Design review of a minibinder against a Thalassomonas GNAT family N-acetyltransferase

Target sequence: MIITESSRLVLRVVKLDDAPLMLTLMNEPAYLENIGDKQIRTLDDAGHYLKSGPLAMQQELGFSLYCIERKDTGQAIGLSGLIKRPGVEHPEVGYAILTEHCRQGFGLESVEAVIKHAREQLNLPVLQAITSVDNSASVNLLKRLAFNFQGLITLPGSDEEINLFERKLA

Starting binder, 72 residues: MSEEEARDAAEVLEMALGAYGSKRRKGKSPEEALAAAFKFIDDMYADNPEMRERTKRVFKLIAELYEELRSQ

The site on the target spans a helix (Ser136, Val139, Asn140, Lys143), strands (Phe149, Leu152, Asn163, Phe165) and loops (Val133, Asp134, Glu160, Glu161). The binder meets it with two helices, the first mainly facing the strands and the second lying against the target's helix. Residues cited with numbers above 100 belong to the target, and the rest to the binder. All structures and effects on binding are computed predictions, not measurements. Each candidate is built on the incumbent, the best design so far, and compared with it.

Candidate 1 has glutamine in place of Arg25 and tyrosine in place of Phe40. Arg25, on the first helix, forms a salt bridge with the target's Glu161, while Phe40, on the second, rests on Ser136 and Val139. Against the incumbent, the variant loses heavily on predicted affinity. No reliable bound arrangement emerges. Either the lost charge pair or a hydroxyl crowded into the interface could be responsible.

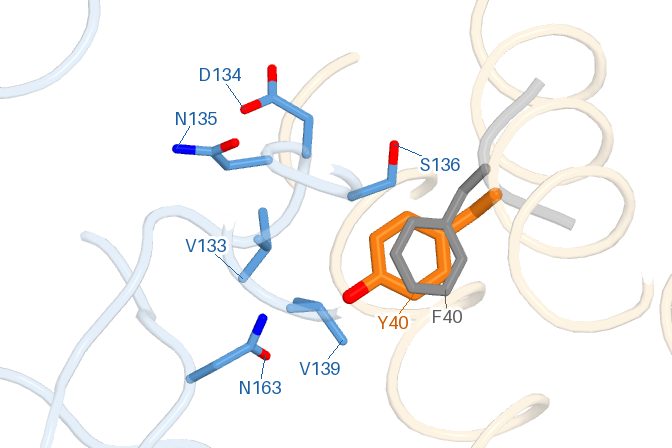
Tyrosine in place of Phe40 near the target's Val133, Ser136 and Val139, with the old side chain gray, the new one orange and target residues blue. Throughout, dashed lines are the polar contacts of just the one model drawn; a bond that most other predictions lack is treated as absent in the text.

Candidate 2 has arginine in place of Glu14 and lysine in place of Met15, both on the first helix. Both original residues lie against the target's Phe149, and Met15 also reaches Val139. The variant is dropped, since it is predicted to bind far worse. Its placement is uncertain. Two positive charges probably suit this nonpolar patch poorly, though their effects cannot be separated.

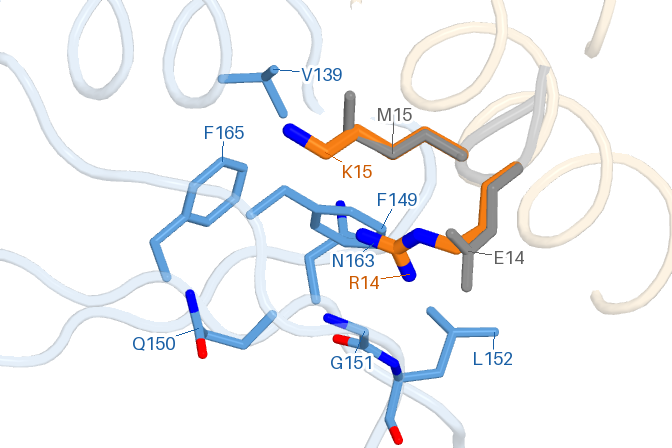
Arginine in place of Glu14 and lysine in place of Met15, laid onto the earlier design's pose, near the target's Val139, Phe149 and Leu152.

Candidate 3 has arginine in place of Asp43, a second-helix residue that sits against the target's Ser136 and hydrogen-bonds to it. For this change, predicted binding is lower. Arginine still touches Ser136 but loses the hydrogen bond, and a new contact between Phe40 and Asp134 does not compensate. The short carboxylate seems better placed to engage the serine.

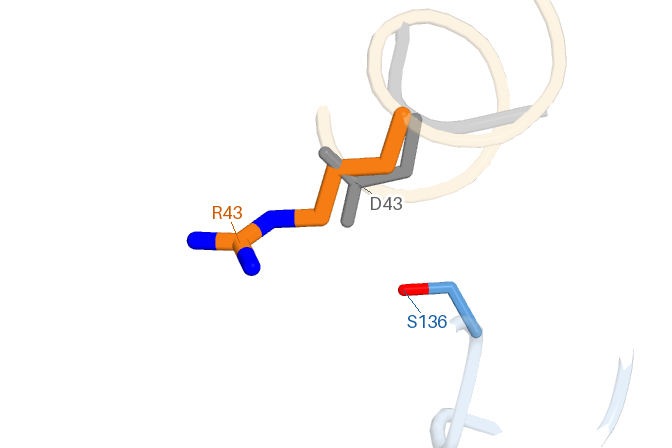
Arginine in place of Asp43, beside the target's Ser136.

Candidate 4 has leucine in place of Glu11, which pairs with the target's Lys143 and leans on Phe149 from the first helix. Computed binding after the change is about the same, so the incumbent stays. Leucine gives up the salt bridge and only grazes Phe149. That bridge appears dispensable, perhaps because the binder's Asp8 also pairs with Lys143.

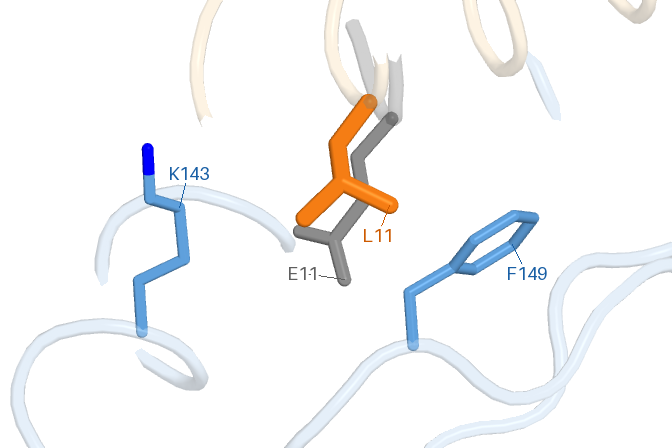
Leucine in place of Glu11, with the target's Lys143 and Phe149.

Candidate 5 has asparagine in place of Lys26 and tyrosine in place of Met44. Lys26, on the first helix, just brushes the target's Glu160, whereas Met44, on the second, lies across Val139, Asn140 and Lys143. The predicted verdict is a large loss. Asn26 has no lasting contact. Tyr44 keeps Val139 and Asn140 but not Lys143, and Met15 picks up Phe165. The rigid ring may fit poorly against the target's helix, although this pair alone cannot show that.

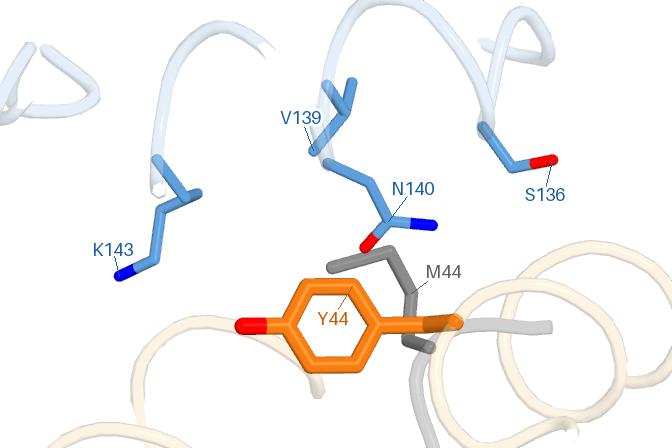
Tyrosine in place of Met44, with the target's Ser136, Val139, Asn140 and Lys143.

Candidate 6 has asparagine in place of Asp43 and glutamate in place of Met44, altering the hydrogen-bond partner of the target's Ser136 and the side chain covering Val139, Asn140 and Lys143. With these changes, predicted binding weakens sharply. The complex cannot be modelled with confidence. Burying a carboxylate against Val139 is plausibly costly, and the neutral amide may hold Ser136 less firmly.

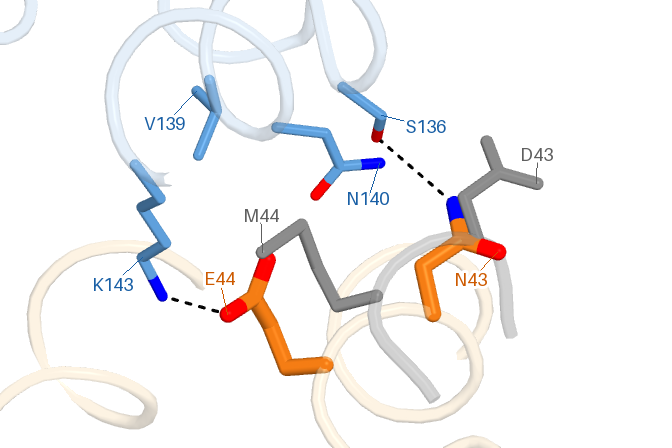
Asparagine in place of Asp43 and glutamate in place of Met44, near the target's Ser136, Val139, Asn140 and Lys143.

Candidate 7 has threonine in place of Met15 and leucine in place of Asp43. The methionine spans the target's Val139 and Phe149, and the aspartate bonds to Ser136. The variant falls far behind the incumbent on predicted affinity. No dependable binding geometry is found. Threonine is probably too short to span the nonpolar pair, and leucine's side chain cannot form hydrogen bonds, so both helices may lose their grip.

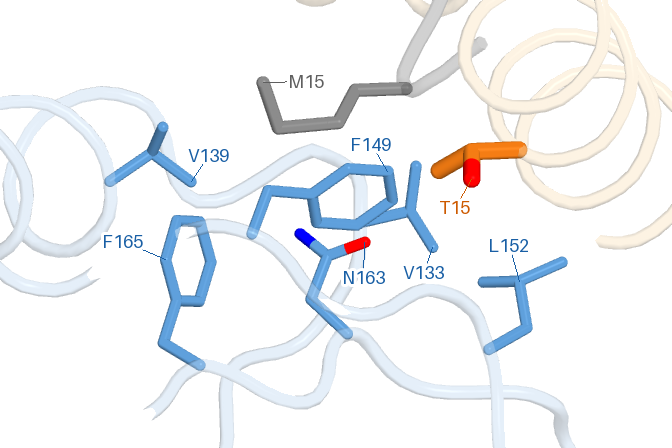
Threonine in place of Met15, among the target's Val139, Phe149, Asn163 and Phe165.

Candidate 8 has glutamine in place of Met15, which touches the target's Val139 and Phe149, and leucine in place of Lys26, which skims Glu160. This variant is set aside, with far worse binding expected. Its position on the target is again unresolved. Glutamine has roughly methionine's reach, so its polar tip is a likely liability, though the leucine may contribute.

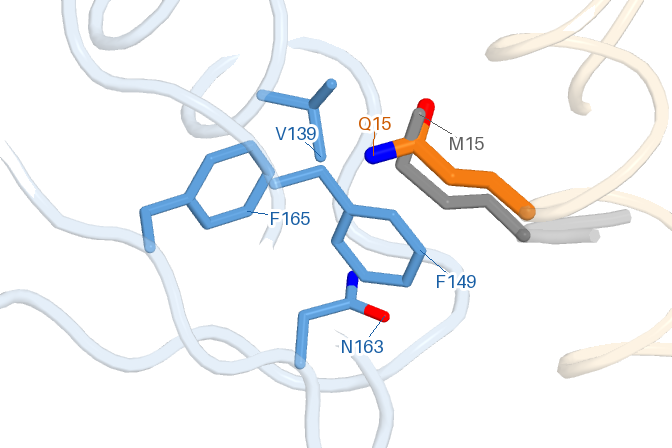
Glutamine in place of Met15, with the target's Val139, Phe149, Asn163 and Phe165.

Candidate 9 has only asparagine in place of Lys26, the residue in glancing contact with the target's Glu160. For this change, predicted binding is essentially steady, and the incumbent remains. Asparagine makes no persistent contact, so the lysine seems to add little in this design. The result points to Tyr44 as the main cause of the loss in candidate 5.

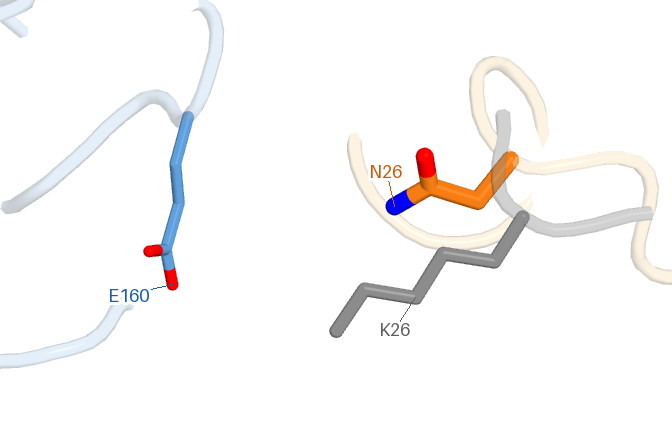
Asparagine in place of Lys26, near the target's Glu160.

Candidate 10 has glutamate in place of Asp8 and leucine in place of Met44. Asp8, on the first helix, pairs with the target's Lys143, and Met44 covers Val139, Asn140 and Lys143. Predicted binding after these changes is stronger, and both carry forward in a new incumbent. Glu8 keeps the salt bridge, while Glu11 loses its own. Leu44 settles on Ser136 and Val139, Asp43 gains a backbone hydrogen bond with Asn140, and Phe40 reaches Asp134. The compact leucine may seat the second helix more snugly, but neither change is tested alone.

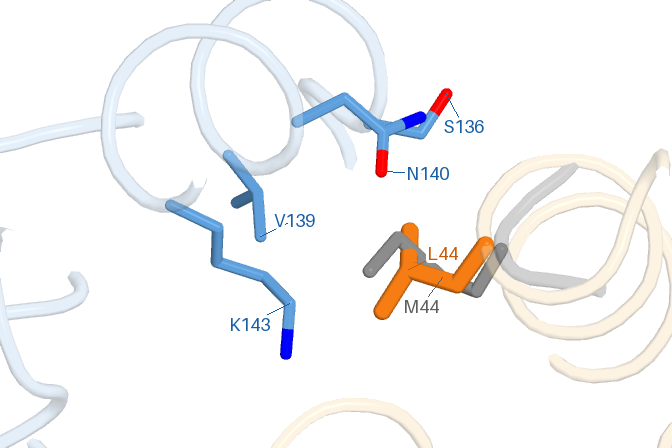
Leucine in place of Met44, with the target's Ser136, Val139, Asn140 and Lys143.

Candidate 11 has alanine in place of Lys28, a loop residue with no regular target contact, and methionine in place of Leu44, which sits on the target's Ser136 and Val139. The computed verdict is a loss. Ala28 stays clear of the target, and methionine resumes its earlier contacts. The backbone hydrogen bond with Asn140 disappears, and Lys143 switches from Glu8 to Glu11. This supports a preference for leucine at 44, though an indirect effect of Ala28 is possible.

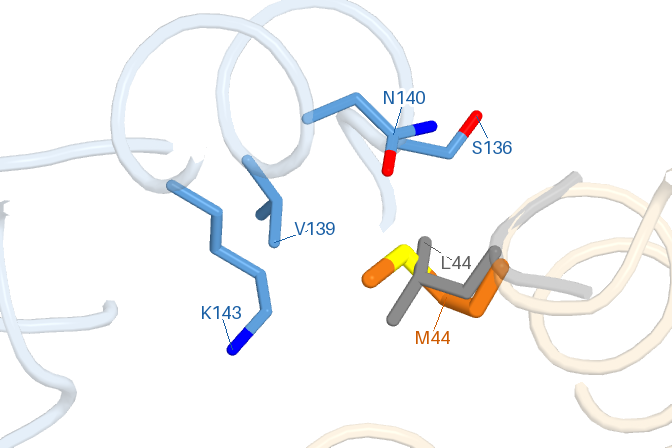
Methionine in place of Leu44, with the target's Ser136, Val139, Asn140 and Lys143.

Candidate 12 has leucine in place of Lys26 and glutamate in place of Asp43. In this incumbent, Lys26 forms a salt bridge with the target's Glu160, and Asp43 engages Ser136 and Asn140. With this pair, modelled binding weakens greatly. Leu26 loses touch with the target, and Glu43 keeps the Ser136 bond but not the one with Asn140. The Glu8–Lys143 and Phe40–Asp134 contacts also go. The longer acid may displace the helix, and the lost lysine bridge may add to the cost.

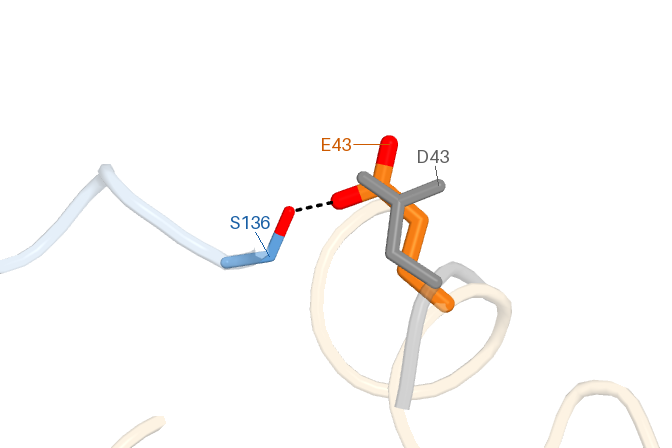
Glutamate in place of Asp43, beside the target's Ser136.

Candidate 13 has valine in place of Ala19, a first-helix residue that scarcely reaches the target's Val133. Against the incumbent, the variant wins on predicted affinity and takes over. Valine rests on both Val133 and Asp134, while Phe40 gives up its Asp134 contact. The two added methyl groups probably fill spare room beside this target loop.

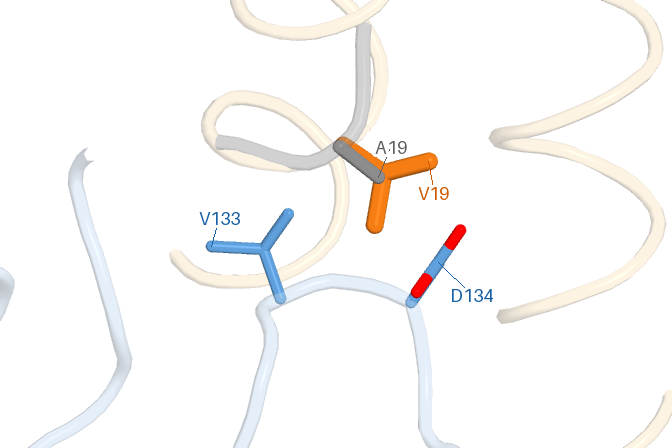
Valine in place of Ala19, with the target's Val133 and Asp134.

Candidate 14 has asparagine in place of Leu13, a first-helix residue without a stable target contact, and glutamine in place of Leu44, which covers the target's Ser136 and Val139. The variant is dropped, as it is expected to bind much worse. Asn13 remains off the interface. Gln44 hydrogen-bonds to Asn140 and Lys143, but the nonpolar packing and Asp43's bond with Asn140 are lost. The new bonds may be a poor trade for covering Val139, and asparagine could also destabilize the binder's helix.

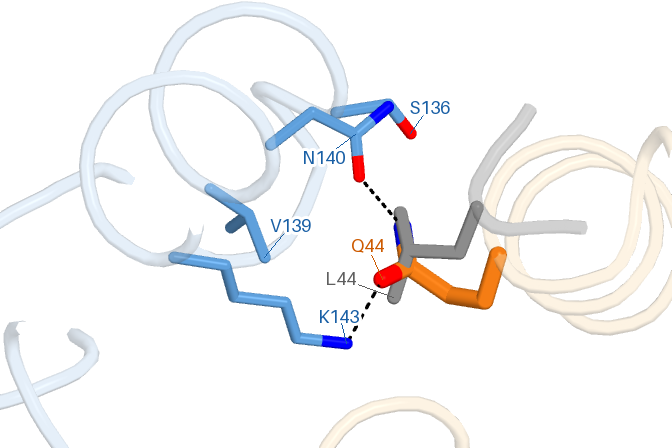
Glutamine in place of Leu44, with the target's Ser136, Val139, Asn140 and Lys143.

Candidate 15 has valine in place of Met15, the link between the target's Val139 and Phe149. For this single change, predicted binding is far lower. Valine touches Phe149 but misses Val139. The Glu8–Lys143 and Val19–Asp134 contacts vanish, while Glu11 bonds to Lys143 and the Phe149 backbone, and Ser22 bonds to Glu161. These polar gains do not make up the loss, suggesting that position 15 needs reach as well as nonpolar character.

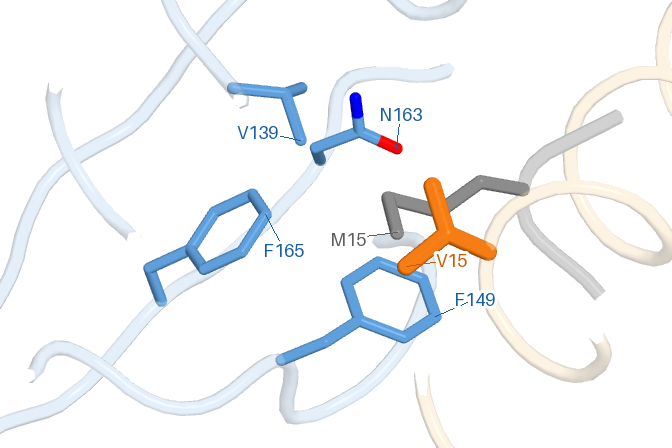
Valine in place of Met15, with the target's Val139, Phe149, Asn163 and Phe165.

Candidate 16 has isoleucine in place of Met15, which spans the target's Val139 and Phe149, and glutamine in place of Asp43, the partner of Ser136 and Asn140. Computed binding after these changes is much weaker. Ile15 meets Phe149 and Phe165 but misses Val139, and Gln43 keeps Ser136 but loses Asn140. Glu11 again takes Lys143 from Glu8 and bonds to the Phe149 backbone, while Ser22 touches Val133. The resemblance to candidate 15 suggests that early branching fits poorly at 15, though glutamine may share the blame.

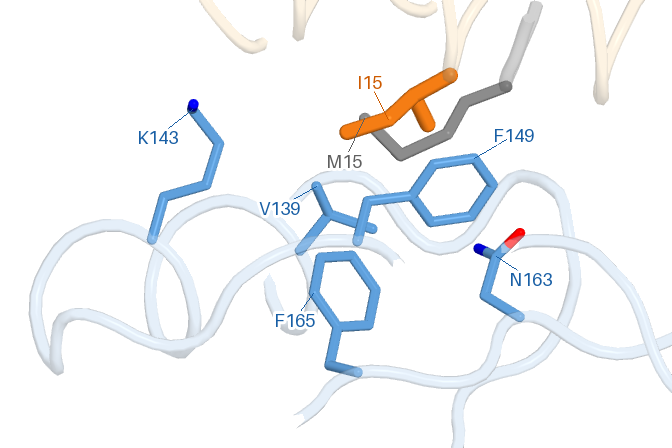
Isoleucine in place of Met15, with the target's Val139, Lys143, Phe149 and Phe165.

Candidate 17 has isoleucine in place of Glu14, which lies on the target's Phe149, and alanine in place of Gly18, a first-helix residue at the fringe of Val133 and Leu152. The predicted verdict is a gain, and both changes are kept. Ile14 maintains the Phe149 contact with a nonpolar side chain, and Ala18 now packs against Val133 and Leu152. Better nonpolar coverage and alanine's greater helix preference could both help, but the credit cannot be divided.

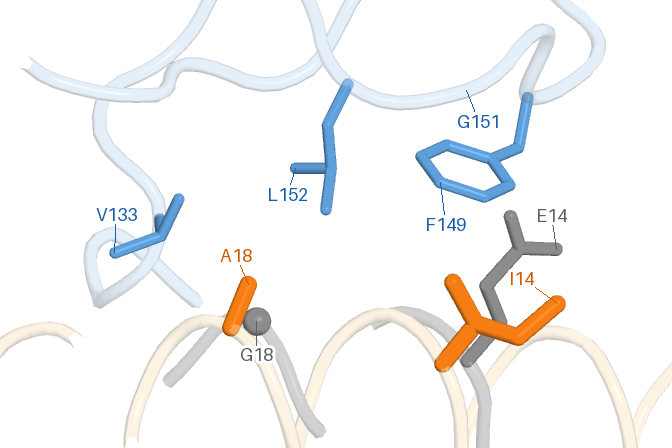
Isoleucine in place of Glu14 and alanine in place of Gly18, with the target's Val133, Phe149 and Leu152.

Candidate 17 is the best design overall. It differs from the start at Glu8, Ile14, Ala18, Val19 and Leu44, has a confidently modelled interface, and is predicted to bind far better.

Final binder: MSEEEAREAAEVLIMALAVYGSKRRKGKSPEEALAAAFKFIDDLYADNPEMRERTKRVFKLIAELYEELRSQ

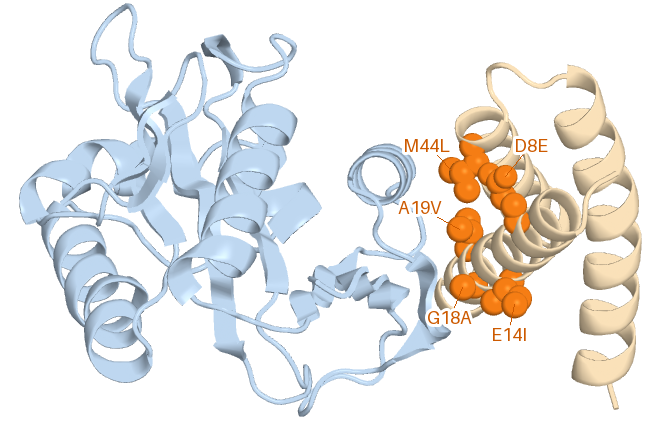
The whole final complex, with the target pale blue, the binder pale orange and the side chains that differ from the start as orange spheres.

On the binder's first helix, the predictions favor a nonpolar face. Methionine at 15 reaches the target's Val139, Phe149 and, in the final design, Asn163, and every candidate replacing it fares far worse. Around it, the best design puts isoleucine at 14 on Phe149, alanine at 18 on Val133 and Leu152, and valine at 19 on Val133 and Asp134.

On the second helix, they favor aspartate at 43 for hydrogen bonds with Ser136 and Asn140, and leucine at 44 over Ser136 and Val139. Phe40 is retained against Ser136, though never varied alone. Salt bridges complete the interface, joining the binder's Glu8, Lys23 and Arg25 to the target's Lys143, Asp134 and Glu161, respectively. Positions 11 and 26 each tolerate a substitution in the starting design.

The predictions argue against short, early-branching, polar or charged side chains at 15, against replacing Asp43, and against aromatic or polar residues at 44, though much of this evidence comes from paired changes. They favor keeping the target's Val139 covered from both helices over trading that packing for extra hydrogen bonds.